Minibinder mutations against an Actinomycetes ATP-grasp protein

An arginine in a loop near the target's N-terminus stood out in this site, with acidic, aromatic, aliphatic and basic side chains of the binder gathered around it. The target was an ATP-grasp domain-containing protein from Actinomycetes, possibly just one domain of it, and the binder was a 65-residue minibinder. All structures and outcomes here were computed, and none was tested at the bench.

Target sequence: MPPTIVFPRRLTASAQRVRDAADRRGLTTTSLPTSDVPGDLTADHLHAGPTFADAVAPGLGITLLEAPATWLADLPREYVGRTVTAMPVAEAWRLRSPAFVKSPNDKSMRAMIYTDGTRLPGADAVDGGTTVLVSEIVTFSAEYRFHLLDGAVRASSQYAADGALHVGPVPDVVLGRAGAMLADLAATLPSAIVVDLGDIDDGLVVVEANAAWASGTYAADPDRVLDVVLRAAGPADAVRADDRRFVRGLV

Starting binder: MKKATLDLSGYKSDPFISVFPKDEDGDTTVRLMFRKEKIQIYDIVLRADGSIDVYLNENIIQSVS

A model of the two together, with the target as the first chain:
């Protein structure tokens, strides 16, 4: 039987391109109207946001790969070009100066500059133990998304220029620099992951890692992106030994 | 004029509200976050074509075209 990949009923344009690639490849595509999983549904893969994926994946025996929550904060300074600190959001409520704050691996808050910790979601909106990353504010002149498989760039796209949406191919010189950098980081990540890199004054640095099963494509080739999605969200019994430490836990 | 309606009468606290910038599809999202037993996340998506989609925890619950 051909493998089955599950999507939510309503798709972004990028998710549609991944579904179309799955159809061209001969996969069975299934759209679920809700995150309620029919008792007789079998499936091998998914492509969806984290909340839908958390609801759907366990009942289907699908394992989801992601970077460690503190990954960005644990990288050597030369890869990030700025100070990044991991802490529970309850600690971040005490911030009294502006910082960039994001929640890794989920959508609990908008990633943005917060003027201080009182502007973050409070206990009425998030669990105080939720890990956030607090970063120095920097300006990226350009930002690029890389879909990685087995430590190599499988697909890529530029998505920003000077803080504004800018979708197009990654320049060749940037591809060469990114490939070398991402190969150096491969052991710190699952075999299938999305990594965003950005240009700052001193060169190319890591912006973040994102789960490949939840990430948009921008201008990346969706046939190649599909390879990464299928590995990142696949049957629990097919998880590679090297990927086991990167399995997303249930919440 | 297009109209979406949410019944939020079951929540005791005010939401945390976020506005996301226009995405690649040209869509703007307003997010409401409430805590009950678990966090409830409403996304009100103002689509580029003028339609409105409303999601609860990434499940579509209303579409207005």
């Amino acid at each position: 039987m051909p493998p089955t990949i599950v999507f939510p009923r309503r798709l972004t344009a990028s998710a549609q391109r991944v579904r179309d690639a799955a159809d061209r490849r001969g996969l069975t595509t299934t759209s679920l109207p809700t995150s309620d999983v029919p008792g007789d549904l079998t499936a091998d893969h998914l492509h969806a946001g984290p909340t839908f994926a958390d609801a759907v994946a366990p009942g289907l025996g699908i394992t989801l790969l992601e970077a460690p929550a503190t990954w960005l904060a644990d990288l050597p300074r030369e890869y990030v070009g700025r100070t990044v600190t991991a802490m529970p959001v309850a600690e971040a409520w005490r911030l009294r100066s502006p910082a960039f704050v994001k929640s890794p691996n989920d959508k609990s808050m908008r990633a943005m500059i917060y003027t201080d910790g009182t502007r973050l979601p409070g206990a009425d909106a998030v669990d105080g133990g939720t890990t956030v990353l607090v970063s120095e504010i920097v300006t990226f002149s350009a930002e690029y998304r890389f879909h990685l498989l087995d430590g190599a760039v499988r697909a890529s796209s530029q998505y920003a220029a000077d803080g504004a949406l800018h979708v197009g191919p990654v320049p060749d010189v940037v591809l060469g620099r990114a490939g070398a950098m991402l190969a150096d980081l491969a052991a710190t990540l699952p075999s299938a992951i999305v990594v965003d890199l950005g240009d700052i004054d001193d060169g190319l640095v890591v912006v973040e890692a994102n789960a490949a099963w939840a990430s948009g494509t921008y201008a990346a080739d969706p046939d190649r992106v599909l390879d990464v999605v299928l590995r990142a969200a696949g049957p629990a019994d097919a998880v590679r030994a090297d990927d086991r430490r990167f399995v997303r836990g249930l919440v | 004029m297009k109209k979406a309606t949410l019944d939020l009468s079951g929540y005791k606290s005010d939401p945390f509200i976020s506005v996301f910038p226009k995405d690649e599809d040209g869509d703007t999202t307003v997010r409401l976050m409430f805590r009950k037993e678990k966090i409830q996340i409403y996304d009100i998506v103002l689509r580029a074509d003028g339609s409105i989609d409303v999601y609860l925890n990434e499940n579509i619950i209303q579409s207005v075209s």

That arginine, R10, met binder residues D53, Y55, I60 and R47. Elsewhere the binder lay against target residues K107 to R110, R119 to D127, and patches around A13, S35 and T51. Every mutation was made in the binder, and each mutant was compared with the working design, the best one up to that point.

The predicted effect of P21->L on binding was a large reduction. The loop proline had only grazed target R110, yet the mutant could not be placed on the target with confidence. Proline's restricted backbone may have held the loop in shape.

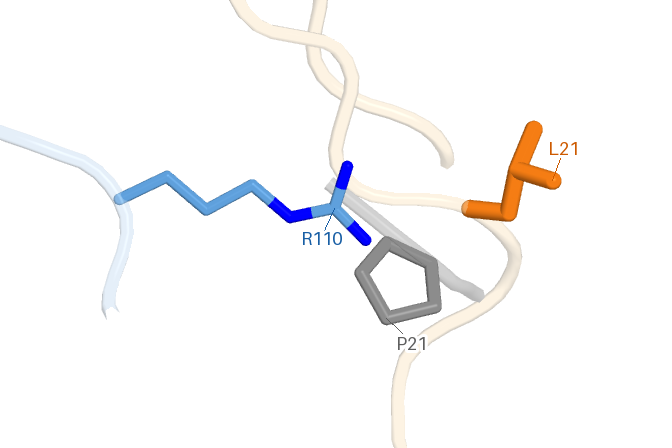
P21->L beside target R110, with the old side chain in gray, the new one in orange and target residues in blue. Only one of the repeated predictions is pictured each time, with dashes for its possible hydrogen bonds; the text follows the consensus of the predictions, so the two can differ.

When introduced into the binder, F16->V severely impaired predicted binding. F16, in the first strand, had rested against target R119, L120 and P121, and no reliable complex emerged without it. Valine was probably too short to cover that surface.

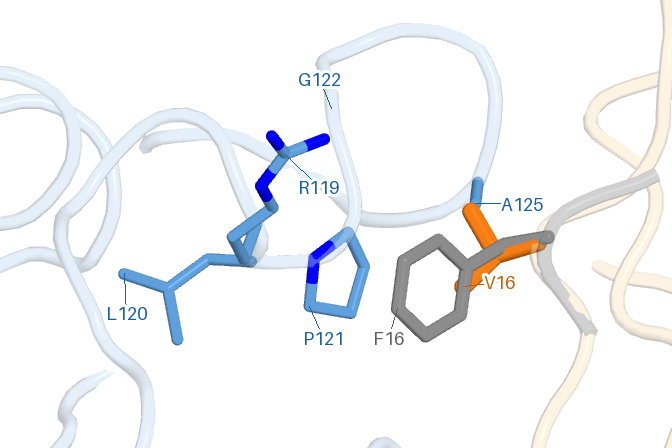
F16->V overlaid on the earlier pose, with target R119 to G122 and A125.

For S63->E, the computed verdict was a gain. Serine in the fifth strand had scarcely reached target R10, whereas the longer, negatively charged glutamate formed salt bridges with R9 and R10, the likely source of the benefit. Binder F16 also picked up contact with target A125. This mutant became the working design.

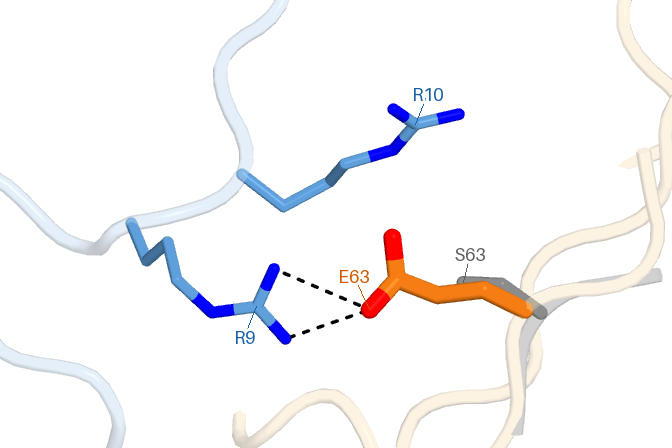
S63->E with target R9 and R10.

As for E63->Y, the binder was predicted to end up binding far worse. Tyrosine lacked the charge that had paired with target R9 and R10, and the binding mode became uncertain. Since serine had been workable here, the ring's bulk may also have hurt.

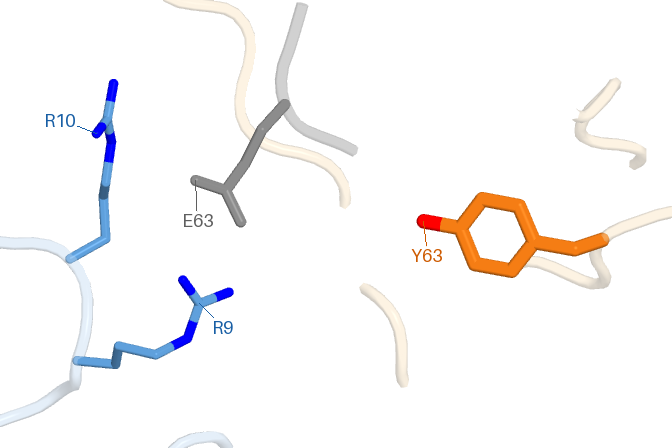
E63->Y overlaid on the earlier pose, with target R9 and R10.

Modelled binding after F20->Y remained comparable. Tyrosine kept the ring against target R110 and added a hydrogen bond to its backbone, while binder M33 gained contact with target P121. Binder R31 and I41 lost their contacts with target S108, perhaps cancelling the benefit. F20 was retained.

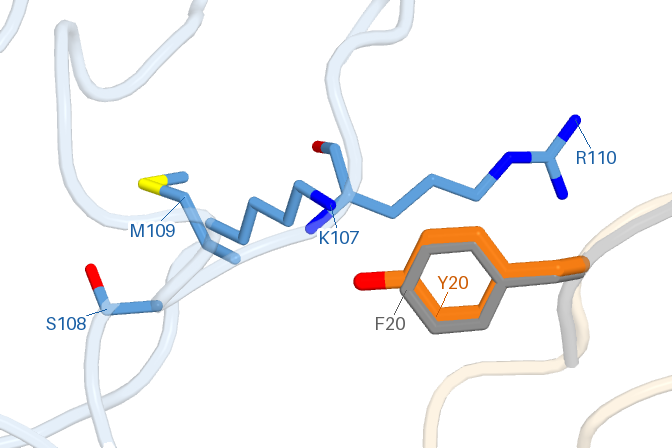
F20->Y with target K107 to R110.

In terms of predicted binding, F20->M made the binder far inferior to the working design. Methionine still lay against target R110, and binder E58 gained packing against target F52, so the contacts did not explain the loss. A flat ring, as in phenylalanine or tyrosine, may suit the arginine better than a flexible chain does.

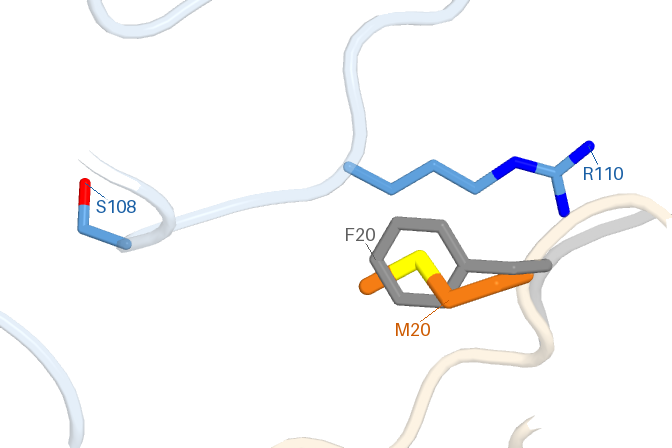
F20->M with target S108 and R110.

The joint effect of N57->L and N59->D was a steep drop in predicted binding. N57 had only brushed target T51, but N59 had sat against T34 and S35 and hydrogen-bonded to the side chain and backbone of S35. The mutant had no dependable placement. Disturbing those bonds was a plausible cause, though neither mutation was tested alone.

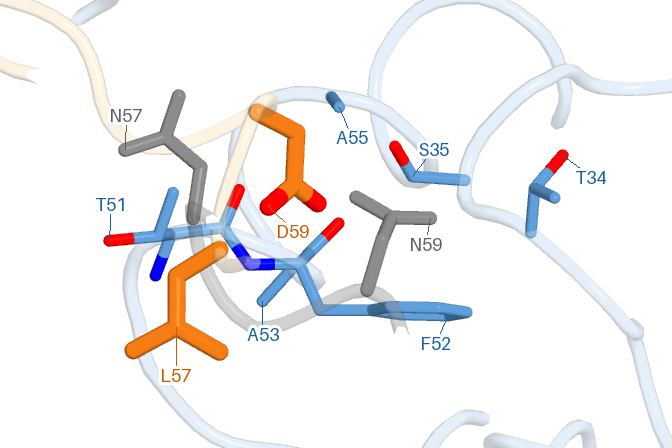
N57->L and N59->D overlaid on the earlier pose, with target residues including T34, S35, T51 and F52.

Introducing I39->V improved modelled binding. Isoleucine in the third strand had touched target A125 and V126, and the smaller valine touched only V126. Binder R35 gained packing along target A125 to D127 but lost its hydrogen bond to the V126 backbone, and binder M33 lost contact with A125. Trimming the side chain may have let its neighbours settle against this loop. V39 was carried forward alongside E63.

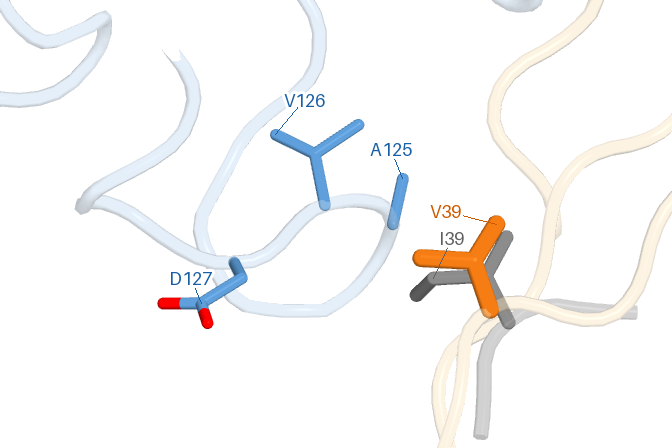
I39->V with target A125, V126 and D127.

The predicted verdict on D25->Y was a heavy loss. The loop aspartate had hydrogen-bonded to the backbone of target A13, and with tyrosine no convincing complex formed. A small carboxylate probably fitted this spot on the target helix in a way a bulky ring could not.

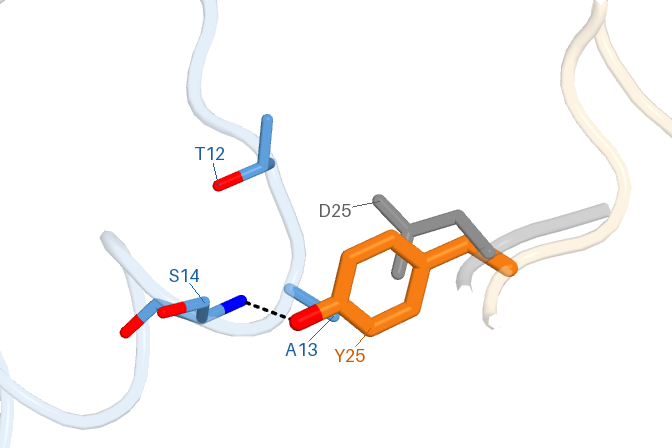
D25->Y with target T12, A13 and S14.

With F16->M, the binder ended up with much worse predicted binding and no well-defined position on the target. Methionine is hydrophobic and longer than valine, yet it too failed to replace the ring on target R119, L120 and P121, suggesting that shape mattered as well as reach.

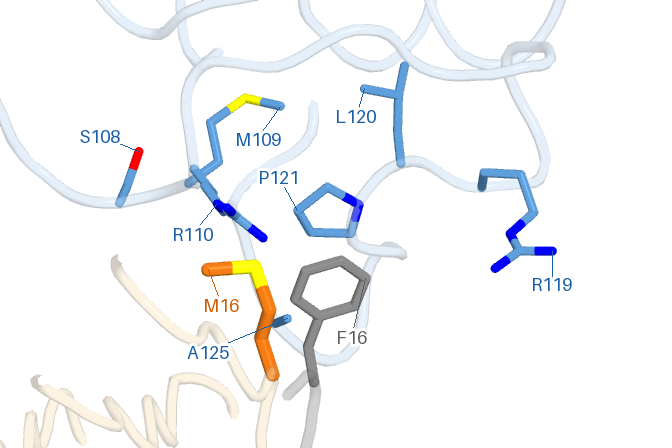
F16->M with target S108 to R110, R119 to P121 and A125.

Computed binding after P21->S deteriorated sharply. Proline's slight touch on target R110 gave way to an uncertain binding mode. A small polar residue had now fared as badly as leucine, which pointed again to a role for proline's backbone.

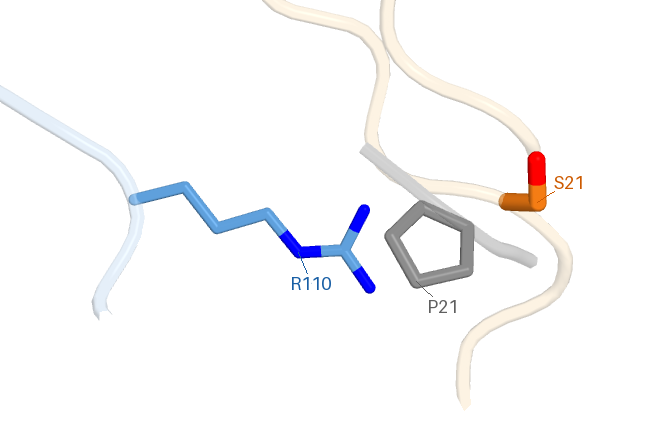
P21->S with target R110.

For binding the target, D53->W with E58->L was predicted to leave the binder far behind the working design. D53 had formed a salt bridge with target R10, while E58 had lain against G49 and T51 and hydrogen-bonded to the backbone of T51 and F52. Hydrophobic side chains replaced both carboxylates and no trustworthy complex remained, but the blame could not be divided between them.

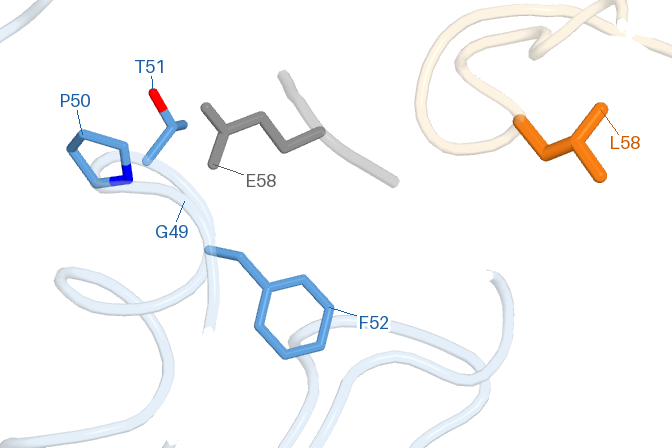
E58->L overlaid on the earlier pose, with target G49 to F52.

Judged against the working design, the predicted effect of R35->K with S51->G was an improvement. Lysine kept the backbone-to-backbone hydrogen bond with target D124, gave up contact with V126 and formed a salt bridge with D127, which R35 lacked in the working design. Binder N59 gained packing against target S35. Binder position 51 made no consistent target contact before or after. The salt bridge may have helped, but neither mutation was isolated. Both were kept.

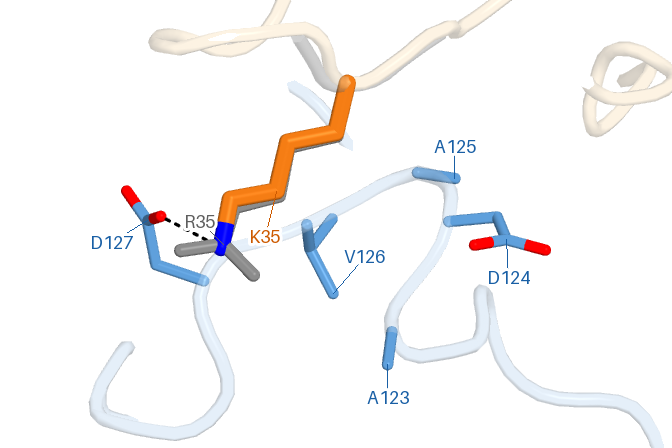
R35->K with target A123 to D127.

Once introduced, I60->V had little effect on predicted binding. Isoleucine had only skimmed target R9 and P33, whereas valine rested on R10, and binder N59 gained contact with target F52. These shifts brought no clear advantage, so I60 stayed.

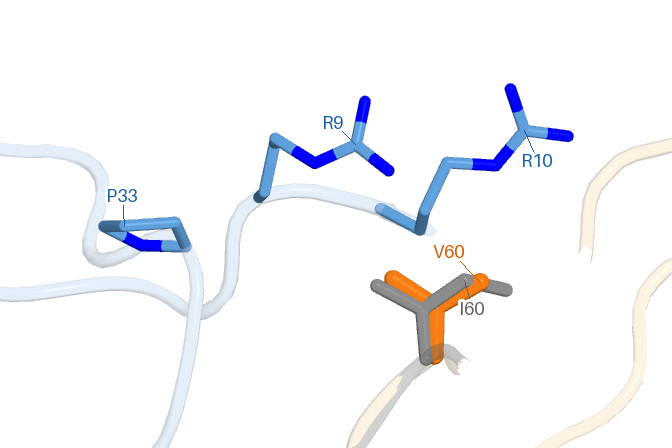
I60->V with target R9, R10 and P33.

F20->Y was tried again in the updated working design, and the computed verdict was neutral. Tyrosine once more kept the packing on target R110 and added a hydrogen bond to its backbone, while binder N59 lost packing against target S35. F20 remained in place.

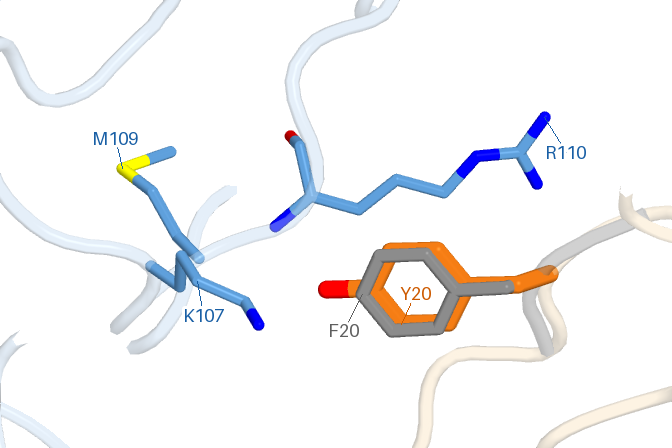
F20->Y with target K107, M109 and R110.

As for G10->Q, the binder was expected to bind far worse. Neither residue made steady contact with the target, and binder K35 even gained contact with target V126, so the interface offered no explanation. The loop may have needed a backbone conformation that glycine adopts more easily.

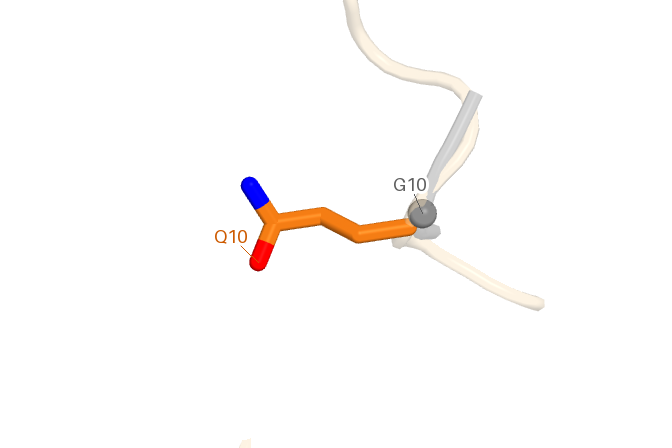
G10->Q, with no target residue near enough to be drawn.

Predicted binding after R31->Y deteriorated greatly. The second-strand arginine had leaned on target S108 and hydrogen-bonded to the backbone of K107 and S108, and the mutant could not be reliably positioned. Tyrosine presumably could not match arginine's flexible reach and hydrogen-bond donors.

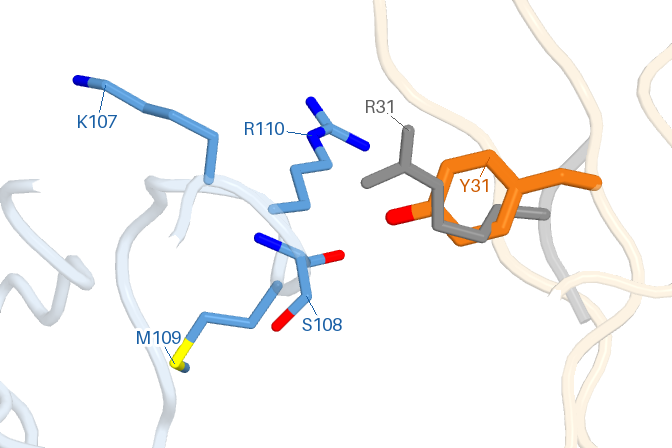
R31->Y overlaid on the earlier pose, with target K107 to R110.

In terms of modelled binding, F16->L with D53->E made the binder much poorer than the working design. F16 had covered target R119, L120, P121 and A125, and D53 had paired with R10. Although hydrophobicity and charge were preserved, no credible complex emerged. The earlier F16 mutants made loss of the ring a likely cause, but the longer acid could also have contributed.

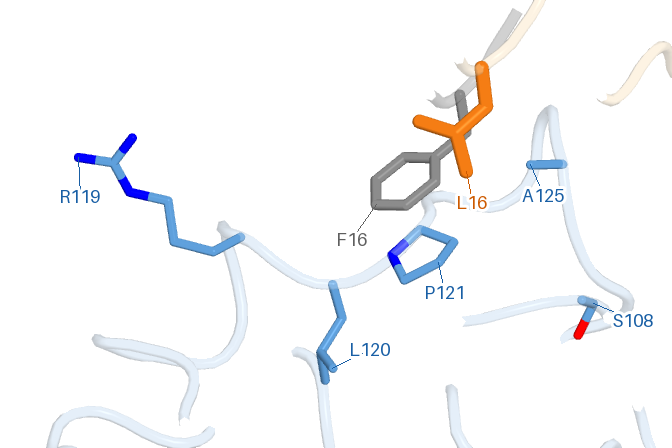
F16->L with target S108, R119 to P121 and A125.

The best design overall carried R35->K, I39->V, S51->G and S63->E. It was predicted to bind far better than the starting binder, and its interface was modelled with confidence.

Final binder: MKKATLDLSGYKSDPFISVFPKDEDGDTTVRLMFKKEKVQIYDIVLRADGGIDVYLNENIIQEVS

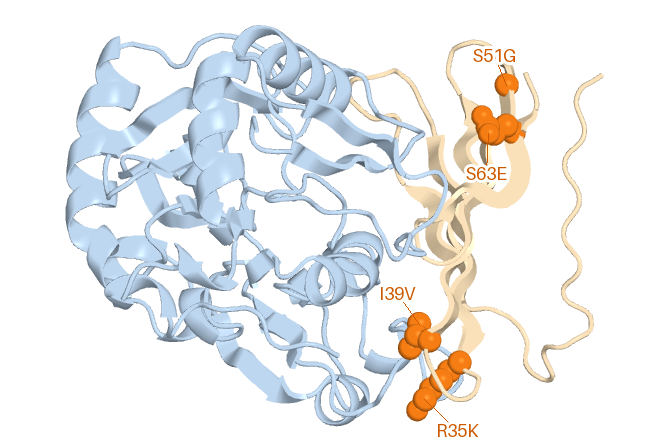
The final complex, with the target in pale blue, the binder in pale orange and side chains that differ from the start as orange spheres.

The predictions favored a binder that met target R9 and R10 with acidic side chains, E63 and D53, and offered aromatic rings elsewhere: phenylalanine at 16 for target R119 to P121, and phenylalanine or tyrosine at 20 for target R110. Along target D124 to D127 they favored a compact valine at binder position 39 and lysine at 35, the latter tested only together with G51. They also favored keeping binder D25 and R31, which hydrogen-bonded to the target backbone, and probably E58 and N59, which were changed only in double mutants. The changes to avoid were removing the ring at 16 or 20, putting tyrosine in place of the charged residues at 25, 31 or 63, and replacing the binder's loop residues G10 and P21, which mattered despite making little or no contact with the target.